User: A tyrosine on a target helix lies against both of the first two helices of an 87-residue minibinder. The target is a nucleotidyltransferase domain-containing protein from Phaeodactylibacter sp., possibly just one domain of it.

The target sequence is: MVTQQTAIKTAKEFVTAIRAKGFNLNKAIVFGSFVRDEQRQWSDIDLALVADEFIGVGYFDSRFFIDIKISDKKYTPIETHTFPTEYFETGDPFIEEIKKTGIEL

The starting binder is: MEEKSLEKLKEEVFEELKKLDEEARKEGDIKLIKRLQAIMLAIDVVFYAAKYKGSNIDPEEKVKKVMKSENPYEAYEEIVDAILENQ

Computed backbone of the complex, before any changes:
């Protein structure tokens, strides 16, 4: 069972590993689905990743971190959501939810 | 088919999912957004494993399994477990 504190710690480790490869993350925000409904089984940790180099296309953006993501089962609960910096600043309803509920790392 | 490579299949699958994700974001359907992201993550790992791990994973079979799953994250976990066992 992953606690909120453990989830945040694991997300920080993941983000640190991404940055250690030289990738410039502008923001990393844990948000999310600590709701009681059935969807929590899909992910314990929603993580927004914001960078100039992202194009907002998940399979393209994941190339920067997927090797880390699957290197250890501790990262399995992390669900990544990537955003180009400019788009994240502009916003959409999902981004507004992230900003409203999230904890910036 | 010879015209379809692993990369072309990946691109076609993700292009469809990207369109659905954009529509879900426009509507603010958080539940659907999270489901689509979990599906895309699982499929991304399938293609990564097929391309880089030299595994005996059949990407077409695994994509179909993920797309039919009521819990895409369980499918993801199974795929990750298989990759880590074959390291």
């Amino acid at each position: 069972m992953v606690t909120q504190q453990t989830a945040i710690k694991t997300a920080k480790e993941f983000v640190t590993a991404i940055r250690a490869k030289g990738f410039n993350l502008n923001k990393a925000i844990v948000f999310g689905s600590f709701v009681r409904d059935e969807q929590r089984q899909w992910s314990d940790i929603d993580l927004a990743l914001v960078a100039d180099e992202f194009i907002g296309v998940g399979y393209f953006d994941s190339r920067f971190f997927i090797d880390i993501k699957i290197s250890d089962k501790k990262y399995t609960p992390i669900e990544t959501h990537t955003f180009p910096t400019e788009y994240f600043e502009t916003g959409d309803p999902f981004i507004e939810e992230i900003k409203k509920t999230g904890i910036e790392l | 088919m010879e015209e379809k490579s692993l990369e072309k299949l990946k691109e076609e699958v993700f292009e469809e999912l990207k369109k659905l994700d954009e529509e879900a974001r426009k509507e603010g359907d958080i539940k659907l957004i999270k489901r689509l992201q979990a599906i895309m993550l699982a499929i991304d790992v399938v293609f990564y494993a097929a391309k880089y791990k030299g595994s005996n994973i059949d990407p077409e079979e695994k994509v179909k399994k993920v797309m039919k799953s009521e819990n895409p994250y369980e499918a993801y976990e199974e795929i990750v477990d298989a990759i880590l066992e074959n390291q």

How should I read comparisons between its variants?

Expert: Every structure and binding outcome here comes from computation, with nothing measured. Each variant carries replacements in the binder and is compared with the reference, the best design so far.

User: I'm curious whether methionine in place of Leu41 leaves the target bound more firmly than the starting design does.

Expert: Yes, more firmly, by prediction. This position on the binder's second helix trades contact with target Lys69 for contact with Glu79. The longer, flexible methionine probably reaches the target's strand more easily. This becomes the reference.

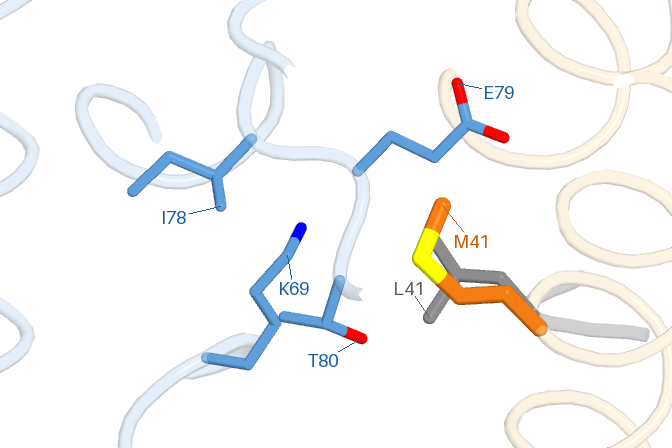
Methionine (orange) in place of Leu41 (gray), with target Lys69, Ile78, Glu79 and Thr80 in blue. Dashes in these pictures mark polar contacts in a single prediction; the text goes by what most predictions agree on, which may be fewer bonds.

User: With valine in place of Ile33, phenylalanine in place of Tyr73 and histidine in place of Tyr76, would the binder lose grip?

Expert: Yes, its predicted grip loosens, so the reference stays. There, Ile33 touches target Phe94, Tyr73 touches target Trp42, and Tyr76 rests on target Thr76 while hydrogen-bonding to Lys69. The variant cannot be placed reliably, so its contacts and the replacement responsible are unknown.

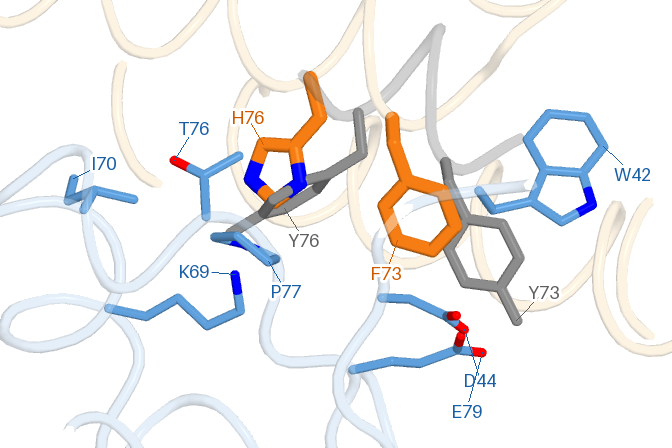
Phenylalanine in place of Tyr73 and histidine in place of Tyr76, with target Trp42, Lys69 and Thr76.

User: Is it deleterious to put leucine in place of Phe14, tyrosine in place of Lys18, alanine in place of Ile33 and glutamine in place of Tyr73?

Expert: No, it is predicted to be advantageous, and all four carry forward. On the first helix, Leu14 keeps the contact with target Tyr59. Where lysine only grazed target Val57, Tyr18 lies against it and hydrogen-bonds to the Gly56 backbone. Ala33 still touches target Phe94, while Gln73, on the fourth helix, leaves target Trp42 for Asp44 and bonds to the Thr76 backbone. The new backbone bonds may help, though Met41 loses target Glu79.

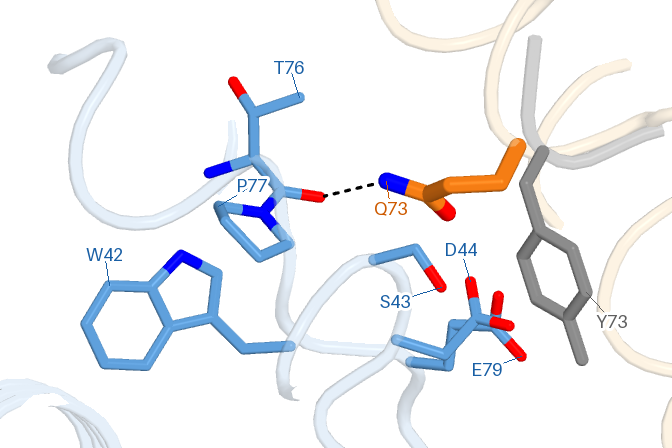
Glutamine in place of Tyr73, with target Trp42, Asp44 and Thr76.

User: Does glutamine in place of Met40 favour binding or disfavour it?

Expert: It favours predicted binding and is kept. Methionine on the second helix leans on target Tyr59, whereas glutamine hardly reaches it. The contacts don't explain this gain.

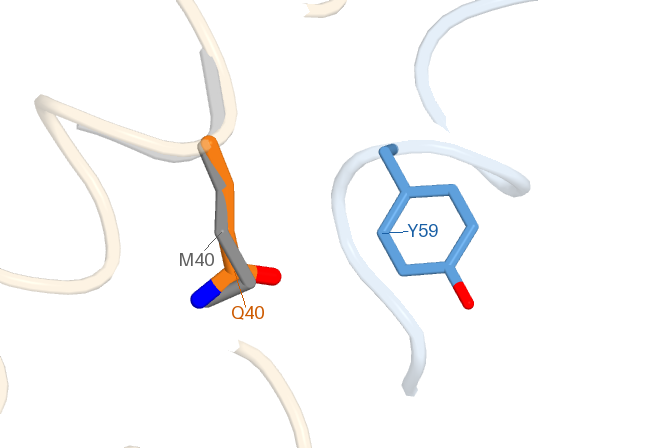
Glutamine in place of Met40, beside target Tyr59.

User: Is the target held more firmly with lysine in place of Gln37, leucine in place of Asp44 and alanine in place of Val45?

Expert: Yes, more firmly in the model, making this the reference. Lys37 gives up a hydrogen bond to target His81 and contact with Phe94, and lies against Glu79 and His81. Leu44 loses aspartate's bond to target Ser62 but stays on Tyr59, and Ala45 largely withdraws from target Ile66 and Ile70. Binder Lys34 also gains a salt bridge to Glu79. Positive charge near an acid and a hydrocarbon against an aromatic ring both make sense, but neither is tested alone.

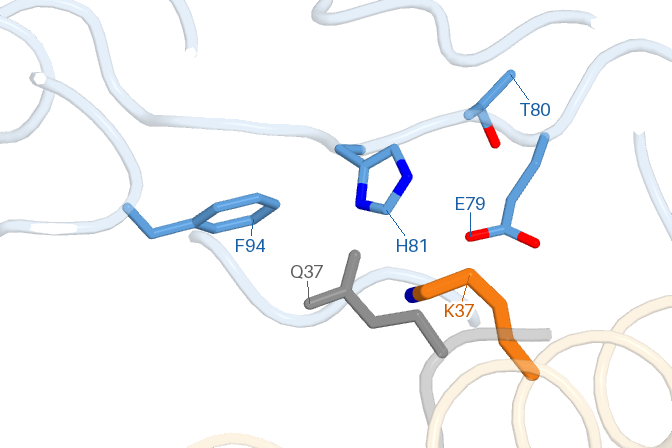
Lysine in place of Gln37, with target Glu79, His81 and Phe94.

User: Would the grip loosen with glutamine in place of Glu15, aspartate in place of Asn71 and glycine in place of Pro72?

Expert: Yes, the predicted grip loosens greatly, and the variant is dropped. Glu15 only brushes target Tyr59, and none of the new residues holds a steady contact. Yet the binder shifts, with Met41 losing target Lys69 and Leu84 losing target Ser71 and Asp72. Glycine at the start of the fourth helix may make it less rigid, though that is conjecture.

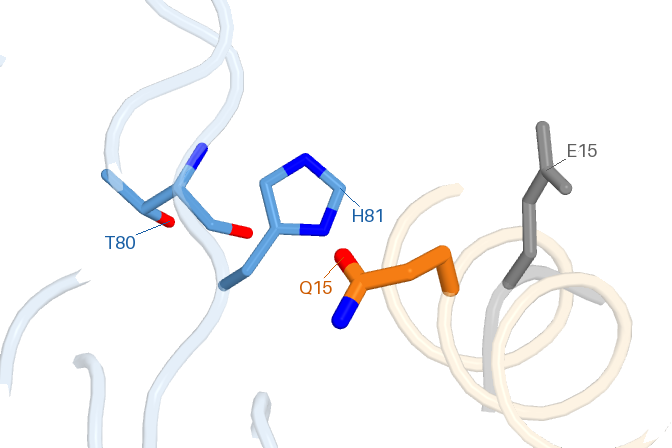
Glutamine in place of Glu15, with the old binder laid onto the new pose, near target Thr80 and His81.

User: Is histidine in place of Tyr48, with glycine in place of Lys68, deleterious?

Expert: No, it is predicted to be about neutral, and the reference stands. At the end of the second helix, histidine covers target Ile66, Asp67 and Ile70 as tyrosine does, so a smaller ring seems sufficient. Binder position 68 has no lasting contact either way.

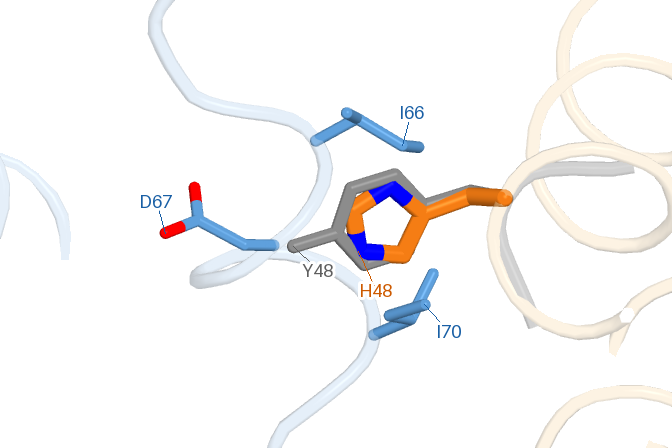
Histidine in place of Tyr48, with target Ile66, Asp67 and Ile70.

User: Do arginine in place of Glu15, phenylalanine in place of Met41 and lysine in place of Tyr52 favour binding or disfavour it?

Expert: They favour it in the prediction, and all are kept. Phe41 spans target Lys69 and Glu79, where methionine now reaches only Lys69, plausibly because a broad ring can cover the hydrocarbon stems of both. Binder Leu44 picks up target Ile66 as Tyr48 loses it. Arg15 still just skims target Tyr59 and Lys52 has no steady partner, but either could contribute.

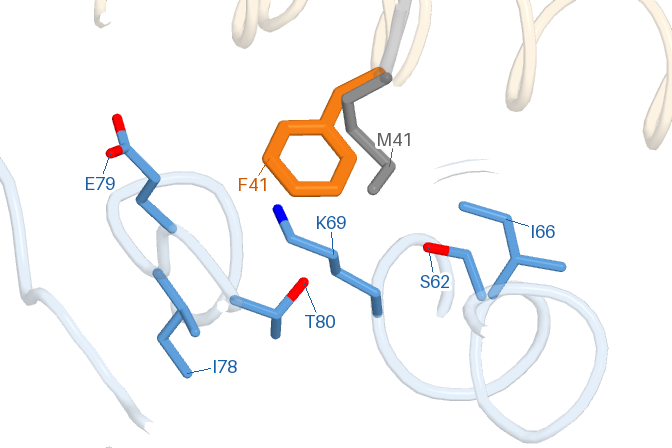
Phenylalanine in place of Met41, with target Ile66, Lys69 and Glu79.

User: I wonder whether histidine in place of Tyr48, leucine in place of Lys51 and lysine in place of Glu61 give a firmer hold.

Expert: No, the modelled hold is about as firm, so nothing carries forward. Histidine preserves the contacts with target Asp67 and Ile70, and the other two positions stay clear of the target. Binder Glu11 gains a hydrogen bond to target Tyr59 without evident benefit.

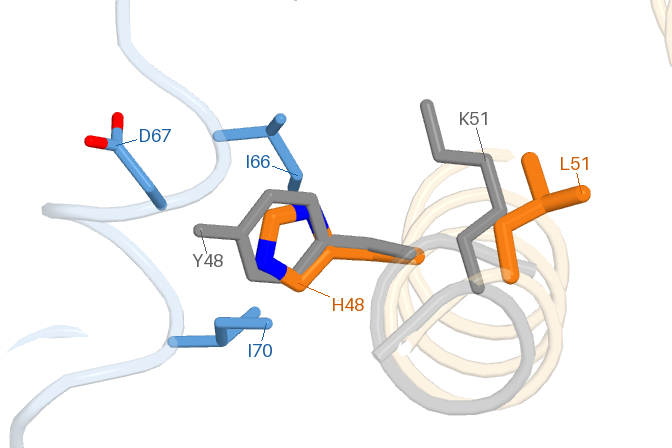
Histidine in place of Tyr48 and leucine in place of Lys51, with target Ile66, Asp67 and Ile70.

User: Would isoleucine in place of Val13, glutamate in place of Asp21 and glutamine in place of Lys53 cost any grip?

Expert: No, the predicted grip stays about the same, and the reference remains. None of these positions steadily touches the target, before or after. A new bond from binder Lys37 to the backbone of target Thr80 makes no apparent difference.

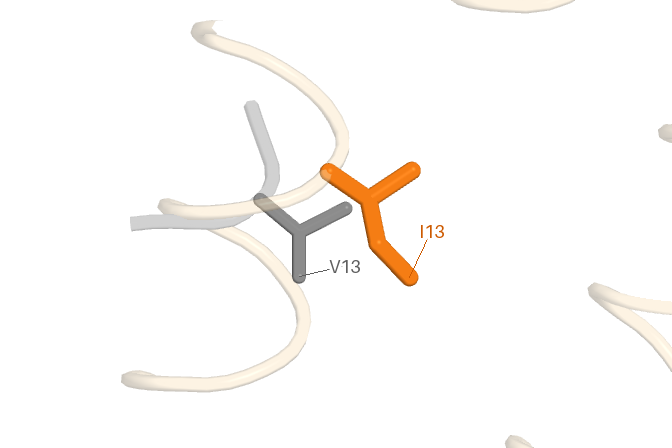
Isoleucine in place of Val13, with no target residue close enough to draw.

User: Is methionine in place of Val80 deleterious?

Expert: Yes, it is predicted to be deleterious and is not kept. Both side chains sit against target Ile70 and Thr76, but with methionine, binder Gln73 loses its backbone bond to Thr76 and binder Glu77 loses contact with it too. The longer side chain may nudge the fourth helix out of position.

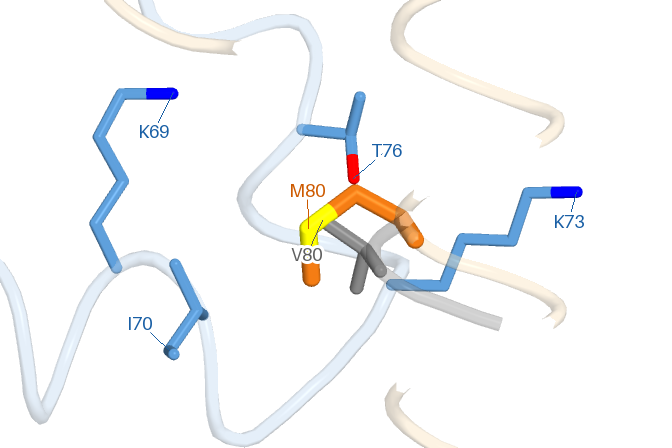
Methionine in place of Val80, with target Ile70, Lys73 and Thr76.

User: Do isoleucine in place of Tyr18, glutamate in place of Tyr48 and glutamate in place of Asp81 favour binding or disfavour it?

Expert: They strongly disfavour predicted binding and are set aside. Ile18 still touches target Tyr59 but loses Val57 and the bond to Gly56, having no hydroxyl. Glu48 keeps target Ile70 and trades Asp67 for Ile66, perhaps repelled by the like charge. Glu81 retains the salt bridge to target Lys73, so the first two are likelier causes.

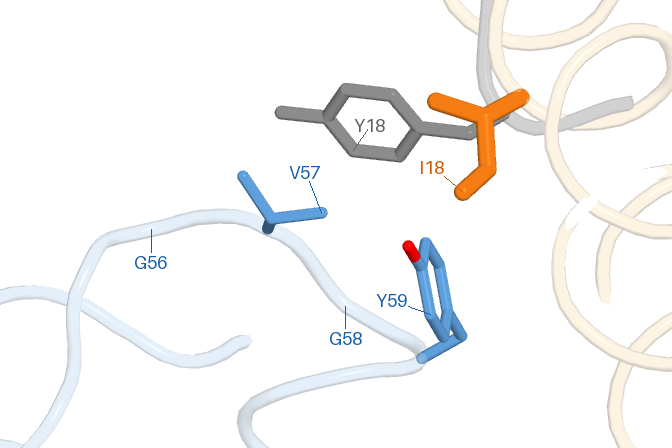
Isoleucine in place of Tyr18, with target Gly56, Val57 and Tyr59.

User: Is the target bound more firmly with glutamate in place of Lys10 and histidine in place of Tyr48?

Expert: No, about as firmly by prediction, leaving the reference unchanged. Binder position 10 has no steady contact in either form, and histidine again matches tyrosine on target Asp67 and Ile70. The bond from binder Glu11 to target Tyr59 reappears, again without a gain.

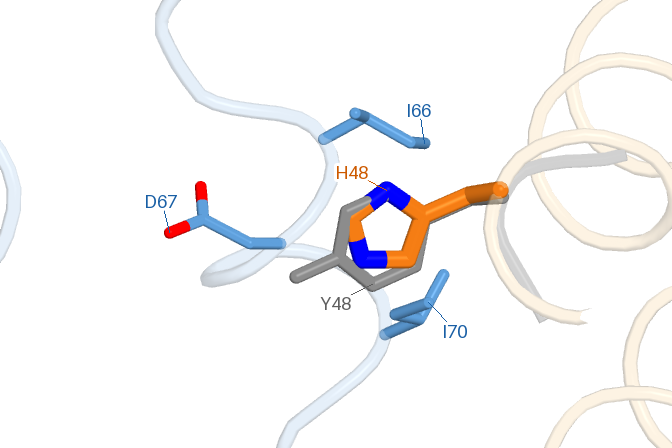
Histidine in place of Tyr48, beside target Ile66, Asp67 and Ile70.

User: With histidine in place of Lys37, serine in place of Tyr76 and tyrosine in place of Glu77, would the binder lose grip?

Expert: Yes, its predicted grip loosens sharply, so the reference stays. Ser76 scarcely reaches target Thr76 and loses the hydrogen bond to Lys69. Tyr77 keeps target Thr76 and adds Pro77, while His37 stays on target Glu79 with much less positive charge. Binder Gln73 also loses its backbone bond, and Phe41 leaves Glu79. Removing the large ring at position 76 is a plausible cause, though it isn't isolated.

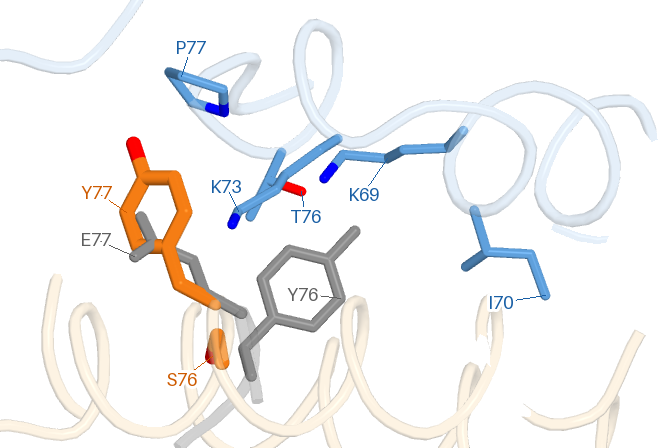
Tyrosine in place of Glu77 and serine in place of Tyr76, with target Lys69, Thr76 and Pro77.

User: Is lysine in place of Ile39, with histidine in place of Tyr48, deleterious?

Expert: No, it is predicted to be advantageous and becomes the reference. His48 keeps target Asp67 and Ile70, and position 39 has no steady contact before or after, so the contacts offer no explanation. The earlier His48 variants are all neutral, which hints at Lys39 or the combination, perhaps through attraction to the target's acidic residues.

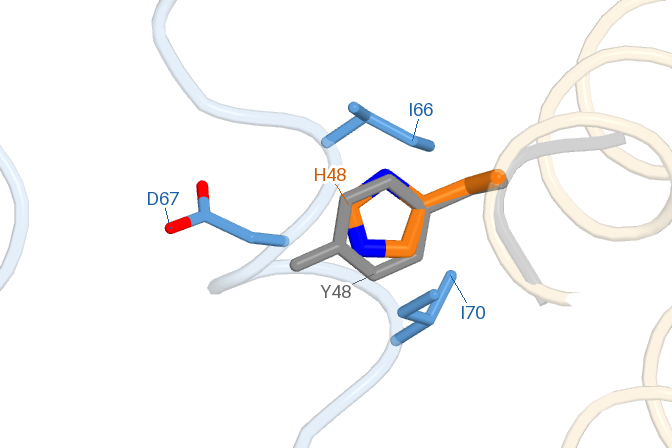
Histidine in place of Tyr48, facing target Ile66, Asp67 and Ile70.

User: Do isoleucine in place of Tyr18, asparagine in place of Lys37, isoleucine in place of Phe41 and tyrosine in place of Val80 favour binding or disfavour it?

Expert: They greatly disfavour it in the model, and none is kept. The binder shifts, and Ile18 loses target Gly56 and Tyr59, touching Val57 and Phe60. Asn37 leaves target Glu79 to bond with the Thr80 backbone, and Ile41 moves from target Lys69 and Glu79 to Ser62 and Thr80. Tyr80 adds hydrogen bonds to target Thr76 and the backbone of Lys69 and Asp72. These apparently cannot offset the losses, which include binder Lys34's salt bridges to target Asp44 and Glu79 and Gln73's backbone bond.

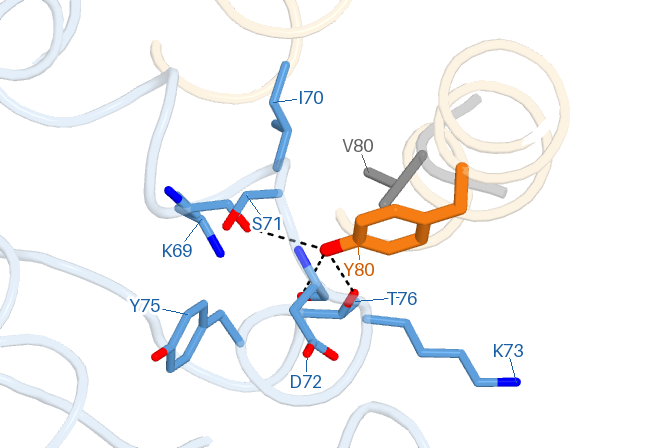
Tyrosine in place of Val80, with target Lys69, Ile70, Asp72, Lys73 and Thr76.

User: Which design is best overall?

Expert: The reference that gains Lys39 and His48. It is predicted to bind far better than the start, with a confidently modelled interface.

Its sequence is: MEEKSLEKLKEEVLRELYKLDEEARKEGDIKLAKRLKAKQFAILAVFHAAKKKGSNIDPEEKVKKVMKSENPQEAYEEIVDAILENQ

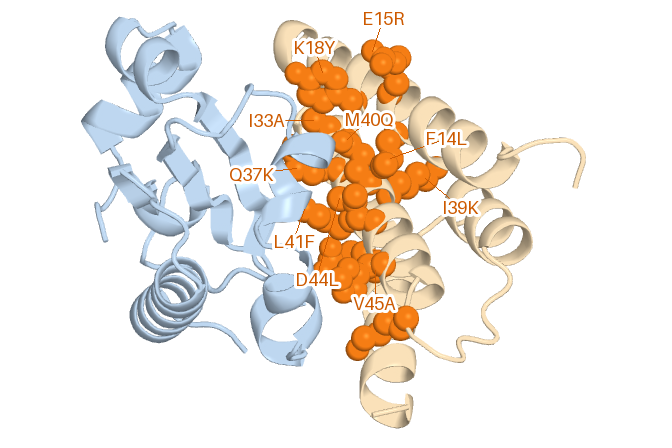
The final complex, with the target pale blue, the binder pale orange and side chains that differ from the start as orange spheres.

User: What does this target want from a binder?

Expert: The predictions favour hydrophobic cover for target Tyr59, from binder Leu14 and Leu44, with Tyr18 adding a bond to the Gly56 backbone. Target Asp44, Asp46 and Glu79 suit positive side chains, supplied by binder Arg25, Lys34 and Lys37. Binder Phe41 spans target Lys69 and Glu79, while either tyrosine or histidine at position 48 covers target Asp67 and Ile70.

On the binder's fourth helix, they favour Gln73 bonding to the target's Thr76 backbone, Tyr76 bonding to target Lys69, a compact Val80 against target Ile70, and an acid at position 81 for target Lys73.

They argue against extra bulk at binder position 80 and, less certainly because other replacements come along, against removing Tyr18 or Tyr76, putting an acid at 48, or introducing glycine at 72.